# Designing a minibinder for a DUF3224 domain-containing protein

The target is a DUF3224 domain-containing protein from Pseudomonadota.

Target sequence: MQAKGTFDVQLPVHSVAPGTEAAQLSRKAIHKTFQGDLVANSLGEMLASLSTIPGSAGYVAMERVEGNLAGRPGSFVLMHFGIMDRGQRTLTIQVVPDSGTGELEGLSGTMEIDIRDGQHFYLFNYQLMPTR

Starting binder sequence: DEEEEEEEEEFREVQGELVYYAIEPGYNEYLDRLLKKYYNKFKDTRYGERIYELWQVLRRAYRRRR

Predicted complex (target, then binder):
Amino acid sequence: MQAKGTFDVQLPVHSVAPGTEAAQLSRKAIHKTFQGDLVANSLGEMLASLSTIPGSAGYVAMERVEGNLAGRPGSFVLMHFGIMDRGQRTLTIQVVPDSGTGELEGLSGTMEIDIRDGQHFYLFNYQLMPTR
Amino acid sequence: DEEEEEEEEEFREVQGELVYYAIEPGYNEYLDRLLKKYYNKFKDTRYGERIYELWQVLRRAYRRRR
């Protein structure tokens, strides 16, 4: 199944955990609003590191999405694993196993992000598996 | 010193935003404007060169994909 649409994202300032400042990581909150086939809001957090070699970086994130997916109300969690390796990017965004609630119970999938004319687009490839 | 610590903290806040946009959607017009904005903010600090070099690497990588 595929869900398509747009989203807006904000990354409010957030301090790293007390006692971890020497690690020189960056922390942000994530606030998204999704439009289209997914009508939802999400809240989450990210941690990021920018290496001294230009174009090398990484981030991880988790965000809880709550709303309506193709007419199905519920919630689920997306996890991000992103790498930039001297300018070459790799990004995985996928549903955390068994994080679906309500009519989204048994949800699995991956999300792809694109940007066109300053607007964020998502393509969510998903399945609804019977719970065991 | 206190001035260096403030610069480092300010850069760390910007760093997360830059990494996120460089990876999640990838290089685009929005990120280009953001990199220009932060380069101008930090150009008189030791972080200006880092932002500039990141910016150029991302532009080259984007051109190769087109």

All structures here are predicted, and every effect on binding is computed from them rather than measured.

## Helix 1 beside target Q24, S26 and L50

The R12L variant's predicted affinity for the target increases over that of the starting design. On binder helix 1, R12 lies against target L25 and S26. Leucine keeps the backbone hydrogen bond to S26 but rests on target Q24, while binder Q15 and I23 gain contacts. A compact, uncharged side chain may fit this spot more easily. This variant becomes the template, the design on which further mutations are made.

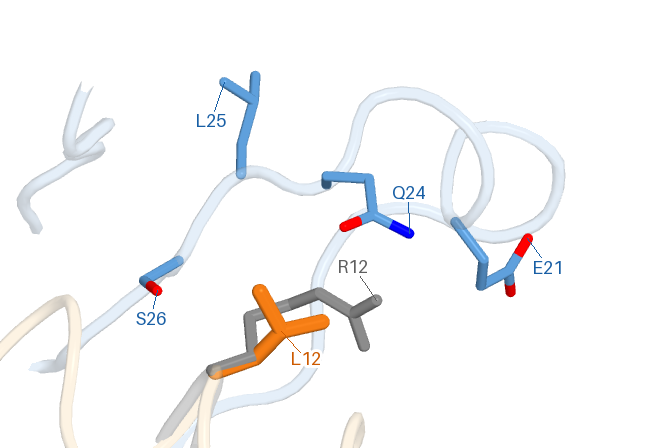
R12L near target Q24, L25 and S26, with the old side chain in gray, the new one in orange and target residues in blue. In every panel, a dashed line is a polar contact in that particular model; the text follows the consensus of the predictions, so the two can differ.

The binder bearing Q15A+P25G+Y30E is predicted to stick to the target better than the template. Binder A15 gives up glutamine's hydrogen bonds to target Q24, S26 and L50 but still touches L50. G25 loses most of proline's packing against target I115 and H120, and E30, on helix 2, only grazes H120. Binder Y20 gains a hydrogen bond to target K32. These changes, mostly losses, do not readily explain the improvement. All three mutations enter the template.

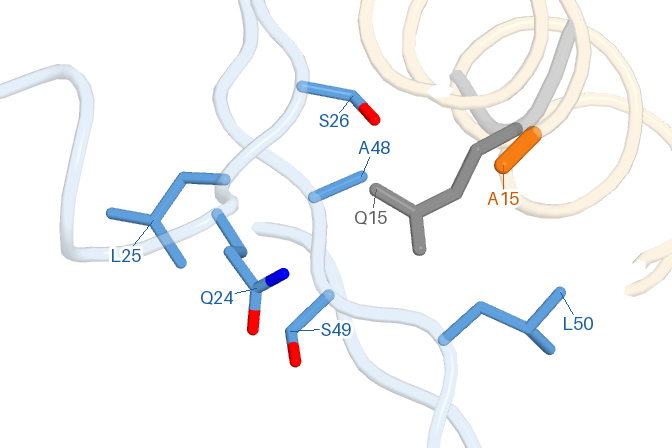
Q15A beside target Q24, S26, S49 and L50.

With L12F+A22Q+L54F in place, predicted binding is far weaker than for the template. Binder positions 12 and 22 keep their partners, and F54, on helix 3, settles against target L50. Contacts disappear elsewhere, including binder Y21 with target V9 and binder L58 with target M84. The larger, polar Q22 may sit poorly against M84, but its effect is not isolated.

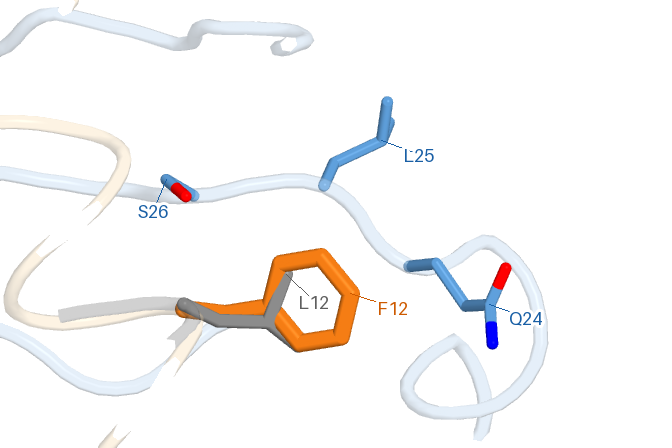
L12F beside target Q24, L25 and S26.

If L12M+V19E+E53K is made, the binder is expected to bind far worse. It cannot be placed reliably on the target, so its new contacts are unknown. In the template, binder V19 sits on target A48, L50 and A57, and binder E53 touches target P54. Forcing a charge into the nonpolar patch under V19 is a plausible cause, though the other mutations may contribute.

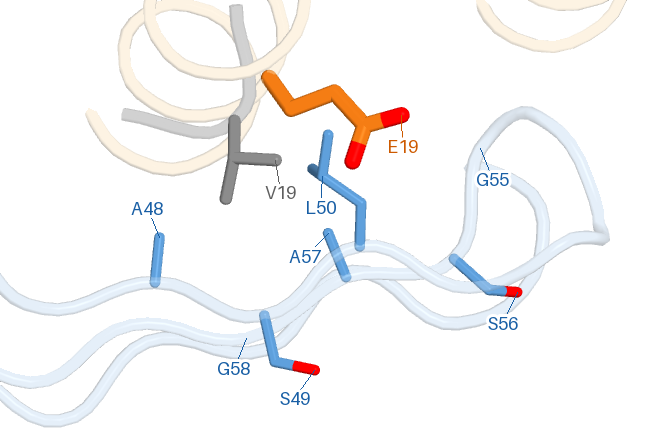
V19E with target A48, L50 and A57.

## Helices 1 and 3 over target L50, P54 and M84

The R50V+V57W variant's computed affinity decreases. On helix 3, R50 hydrogen-bonds to the backbone of target L50 and S51, whereas the short, nonpolar valine makes no lasting contact. W57 keeps valine's contact with target P54 but exchanges G55 for R86 and G87. The added bulk apparently does not make up for the lost hydrogen bonds.

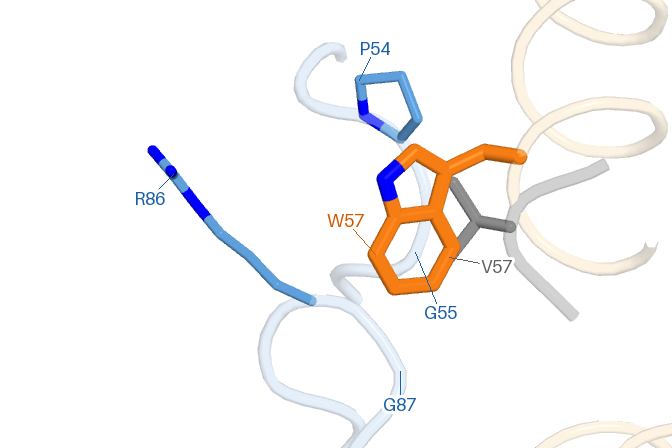
V57W near target P54, G55, R86 and G87.

The binder bearing V19I is predicted to hold the target about as well as the template. Isoleucine keeps target A48, L50 and A57 and adds S49, but binder A15, I23 and R50 each lose some packing. Gains and losses seem to cancel, and the template keeps V19.

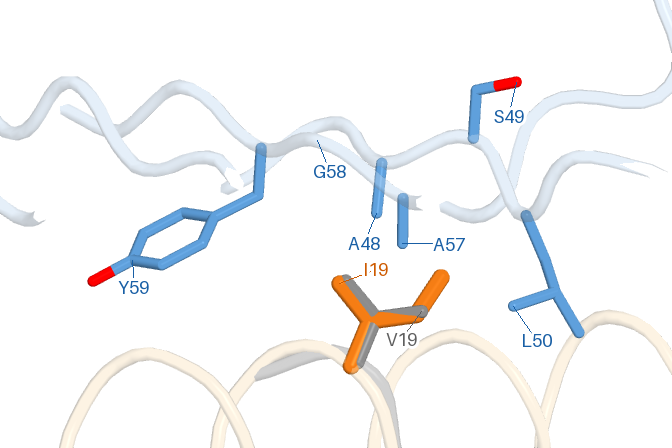
V19I against target A48, S49, L50 and A57.

With L12F+I23T in place, modelled binding is weaker than for the template. F12 makes the same contacts as leucine. Binder I23, late in helix 1, fills a broad pocket formed by target A57, G58, Y59, G82, I83, M84 and L91. Threonine preserves the backbone hydrogen bond to target R89 but no longer reaches A57, G58 or L91. A smaller, more polar residue probably underfills this largely hydrophobic site.

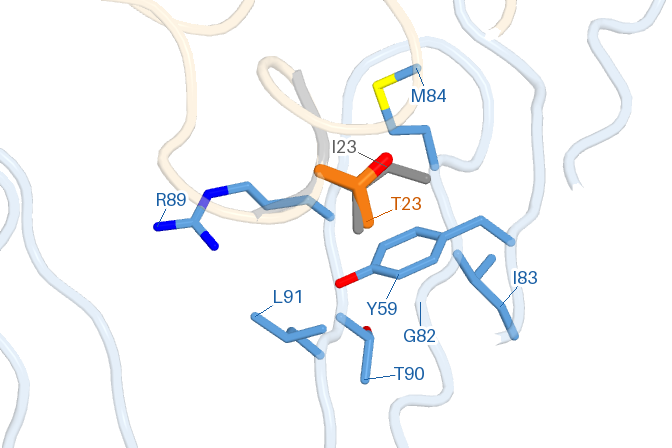
I23T among target Y59, G82, I83, M84 and L91.

If L58M is made, the binder is expected to bind about equally well. Leucine and methionine both rest on target M84 from helix 3, which suggests that either nonpolar side chain serves. L58 stays in the template.

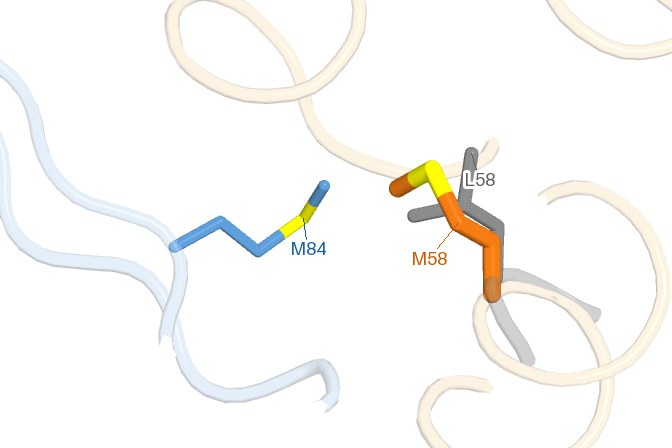
L58M next to target M84.

The L12I+I23S+E30Y+R50Q variant's predicted affinity decreases. Binder S23 keeps its backbone bond to target R89, but of the pocket residues it touches only Y59. Q50 retains a hydrogen bond to target S51 and loses the one to L50. I12 adds packing against target S26, and Y30 finds no stable partner. The emptied pocket is again a likely cause, although the mutations cannot be separated.

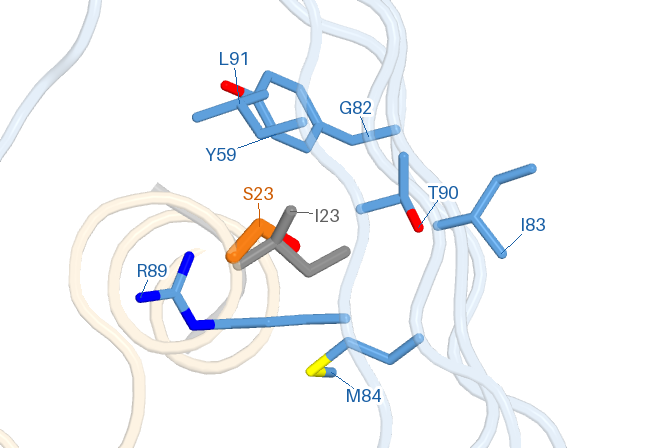
I23S among target Y59, M84, R89 and L91.

## Around target L11 and K28, and along helix 3

The binder bearing E13W+G16H+Y20R+Y21W is predicted to stick far worse than the template. R20 still touches target L11 and M46 but lacks tyrosine's contact with Y59 and hydrogen bond to K32. W21 leaves target V9 and L11 for I115, and W13 only brushes target V13. H16 puts a ring against target S26 and A48 to L50, where glycine made a backbone hydrogen bond to S26. Binder E8 and L12 also lose their hold, so the extra bulk may displace helix 1.

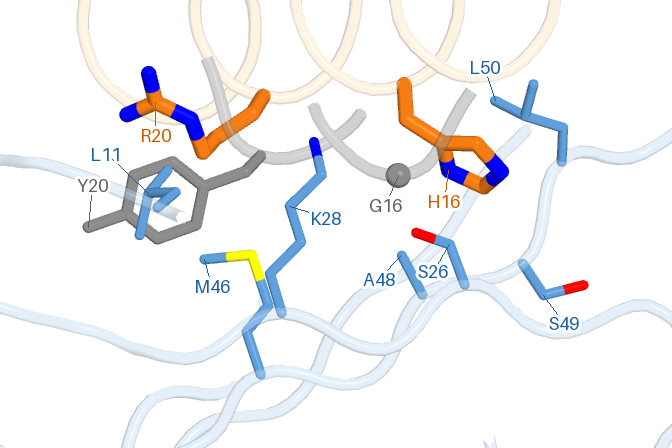
Y20R and G16H with target L11, S26, M46 and A48 to L50.

With E13D+L54F in place, predicted binding is stronger than for the template. Binder E13 touches target V13 and makes a backbone hydrogen bond to K28, whereas the shorter aspartate forms a salt bridge with that lysine. On helix 3, L54 hardly reaches the target, but phenylalanine lies against target L50, G55 and M84. Charge pairing and fuller packing may both help, and both mutations are kept. This also suggests that L54F alone is not behind the drop seen with L12F+A22Q+L54F.

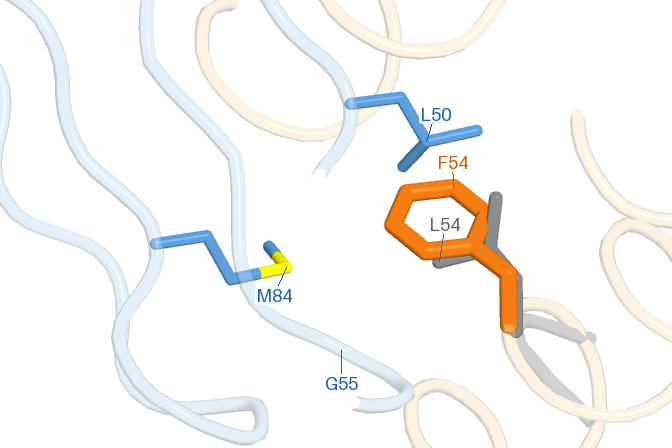
L54F with target L50, G55 and M84.

If Y21R+R60E+A61E+R66Q is made, the binder is expected to bind better. R21 stays on target L11 and replaces tyrosine's packing against V9 with a hydrogen bond to its backbone. On helix 3, E61 keeps alanine's contact with target G87 and adds a hydrogen bond to Q88. Binder Y20 also reaches target I30. Positions 60 and 66 have no lasting target contact before or after, so the new hydrogen bonds are the likelier explanation. All four mutations join the template.

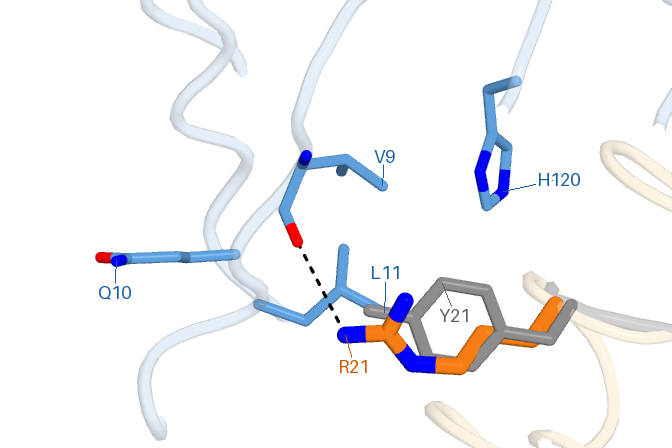
Y21R beside target V9, Q10 and L11.

The V19A+R50H+V57I+E61K variant's computed affinity falls sharply. Binder A19 scarcely reaches the patch that valine covers at target A48, L50 and A57. H50 touches target T52 and P54 but loses the hydrogen bond to L50, I57 loses target G55, and K61 loses the bond to target Q88. Poorer packing and missing hydrogen bonds may add up.

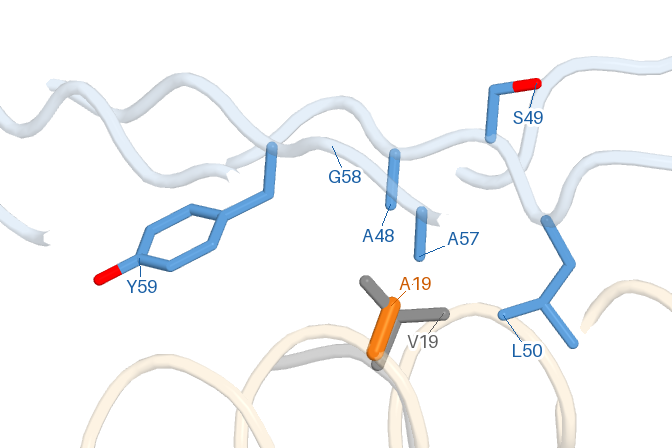
V19A over target A48, L50, A57 and Y59.

The binder bearing D13T is predicted to hold the target less well than the template. Threonine touches target V13 instead of pairing with K28, and binder E24 loses its backbone hydrogen bond to target R89. This single mutation shows that aspartate is favored over threonine here, most likely for its salt bridge.

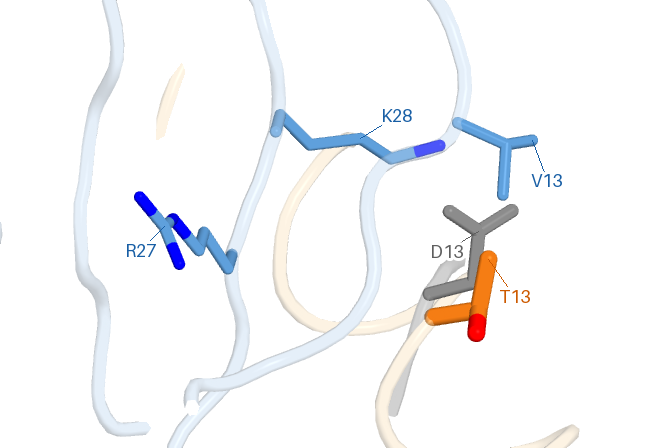
D13T near target V13, R27 and K28.

## Target Q24, K32 and the loop after L50

With E8R in place, modelled binding is about the same as for the template. Early in helix 1, E8 hydrogen-bonds to target Q24, and arginine leans on that residue instead. Tolerance of a charge reversal suggests that little depends on this bond. The template keeps E8.

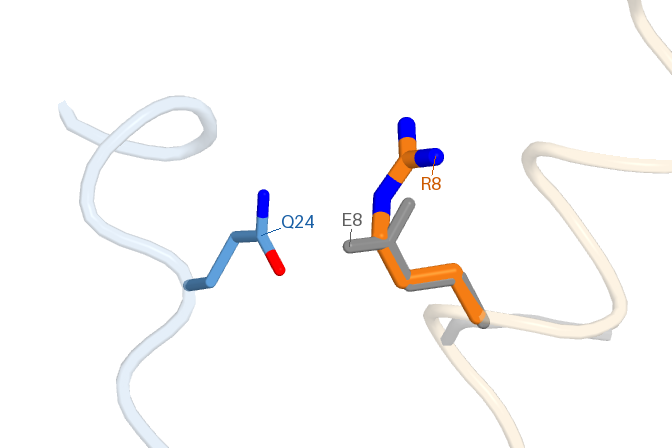
E8R next to target Q24.

If Y20P+E30R+F54Y is made, the binder is expected to bind far worse. Binder P20 retains target M46 and Y59 but loses L11, I30 and the hydrogen bond to K32. Proline also lacks a backbone NH and may distort helix 1. Y54 loses phenylalanine's contact with target M84, and R30 only skims target G118, where glutamate rests. The proline is a natural suspect, but need not be the only one.

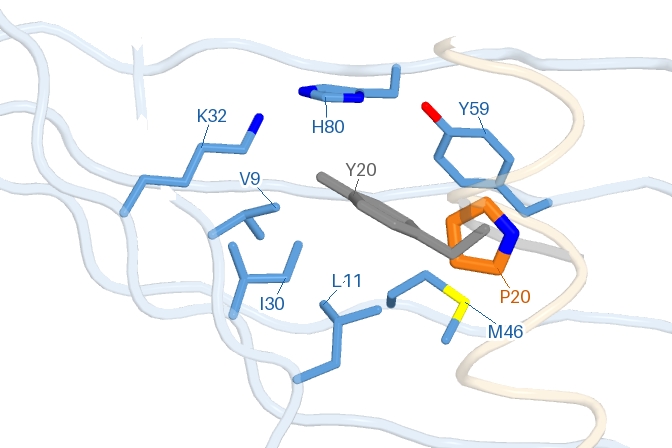
Y20P among target L11, I30, K32, M46 and Y59.

The F11L+E17R+F54Y variant's predicted affinity drops steeply. Binder E17 lies against target L11. Arginine hydrogen-bonds to that residue's backbone but brings a positive charge close to target K28. Binder Y54 again loses target M84, and F11L removes a faint contact with target L50. Charge repulsion and a hydroxyl in a nonpolar site are both plausible costs.

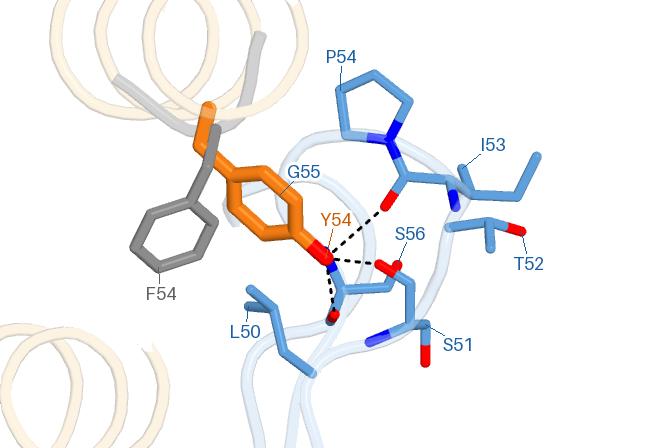
F54Y beside target L50, P54 and G55.

The binder bearing F11L+E24W+G26S+R50M is predicted to stick far worse than the template. Binder E24 forms a salt bridge with target K32, despite lying near target E63, and a backbone hydrogen bond to R89. Tryptophan loses both while adding contacts with target V9, Y59 and H120. M50 trades the hydrogen bond to target L50 for packing against T52, and binder positions 11 and 26 make little or no contact. The salt bridge from binder D13 to target K28 also disappears. Wider packing seems not to replace these polar interactions.

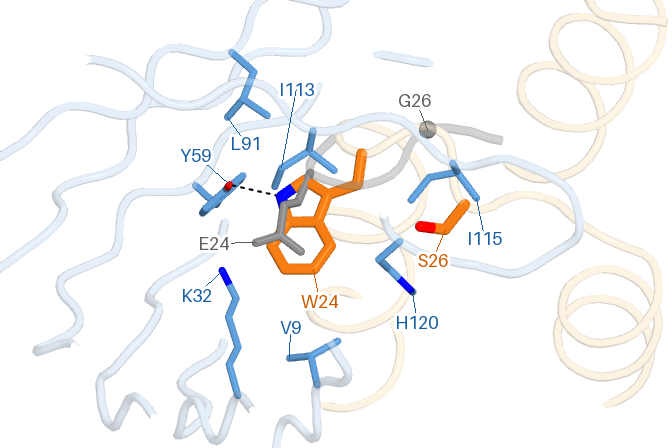
E24W and G26S near target K32, Y59, I113, I115 and H120.

## The whole interface

The best design carries R12L+E13D+Q15A+Y21R+P25G+Y30E+L54F+R60E+A61E+R66Q. It is predicted to bind far better than the starting design, and its interface is modelled with confidence.

Final binder sequence: DEEEEEEEEEFLDVAGELVYRAIEGGYNEELDRLLKKYYNKFKDTRYGERIYEFWQVLREEYRRRQ

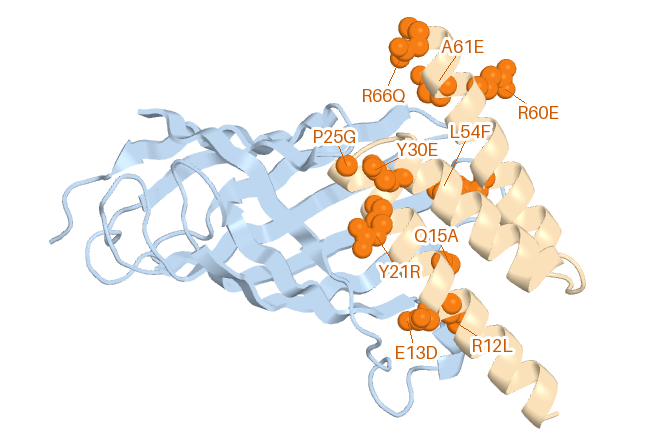
The final complex, with the target in pale blue, the binder in pale orange and side chains that differ from the start as orange spheres.

The predictions favor a hydrophobic center carried by helix 1. Binder position 19 suits valine or isoleucine against target A48, L50 and A57. Position 20 suits tyrosine, which combines broad packing with a hydrogen bond to target K32, and position 23 suits isoleucine in the pocket around target Y59, M84 and L91. Helix 3 covers target M84 with phenylalanine at 54 and leucine or methionine at 58. At binder position 12, leucine is favored over arginine.

Around this center, the predictions favor acidic binder residues facing the target's lysines: D13 for K28 and E24 for K32. They also favor hydrogen bonds from binder R21 and R50 to the target backbone, and from E61 to target Q88. Of these polar preferences, only D13 is supported by a single mutation.

The changes to avoid, inferred mostly from combined mutations, are shrinking binder positions 19 or 23, placing a charge at 19, adding bulk at 16, and putting arginine or proline at 20. Arginine at 17, tyrosine at 54 and the loss of either salt bridge also accompany weaker predicted binding.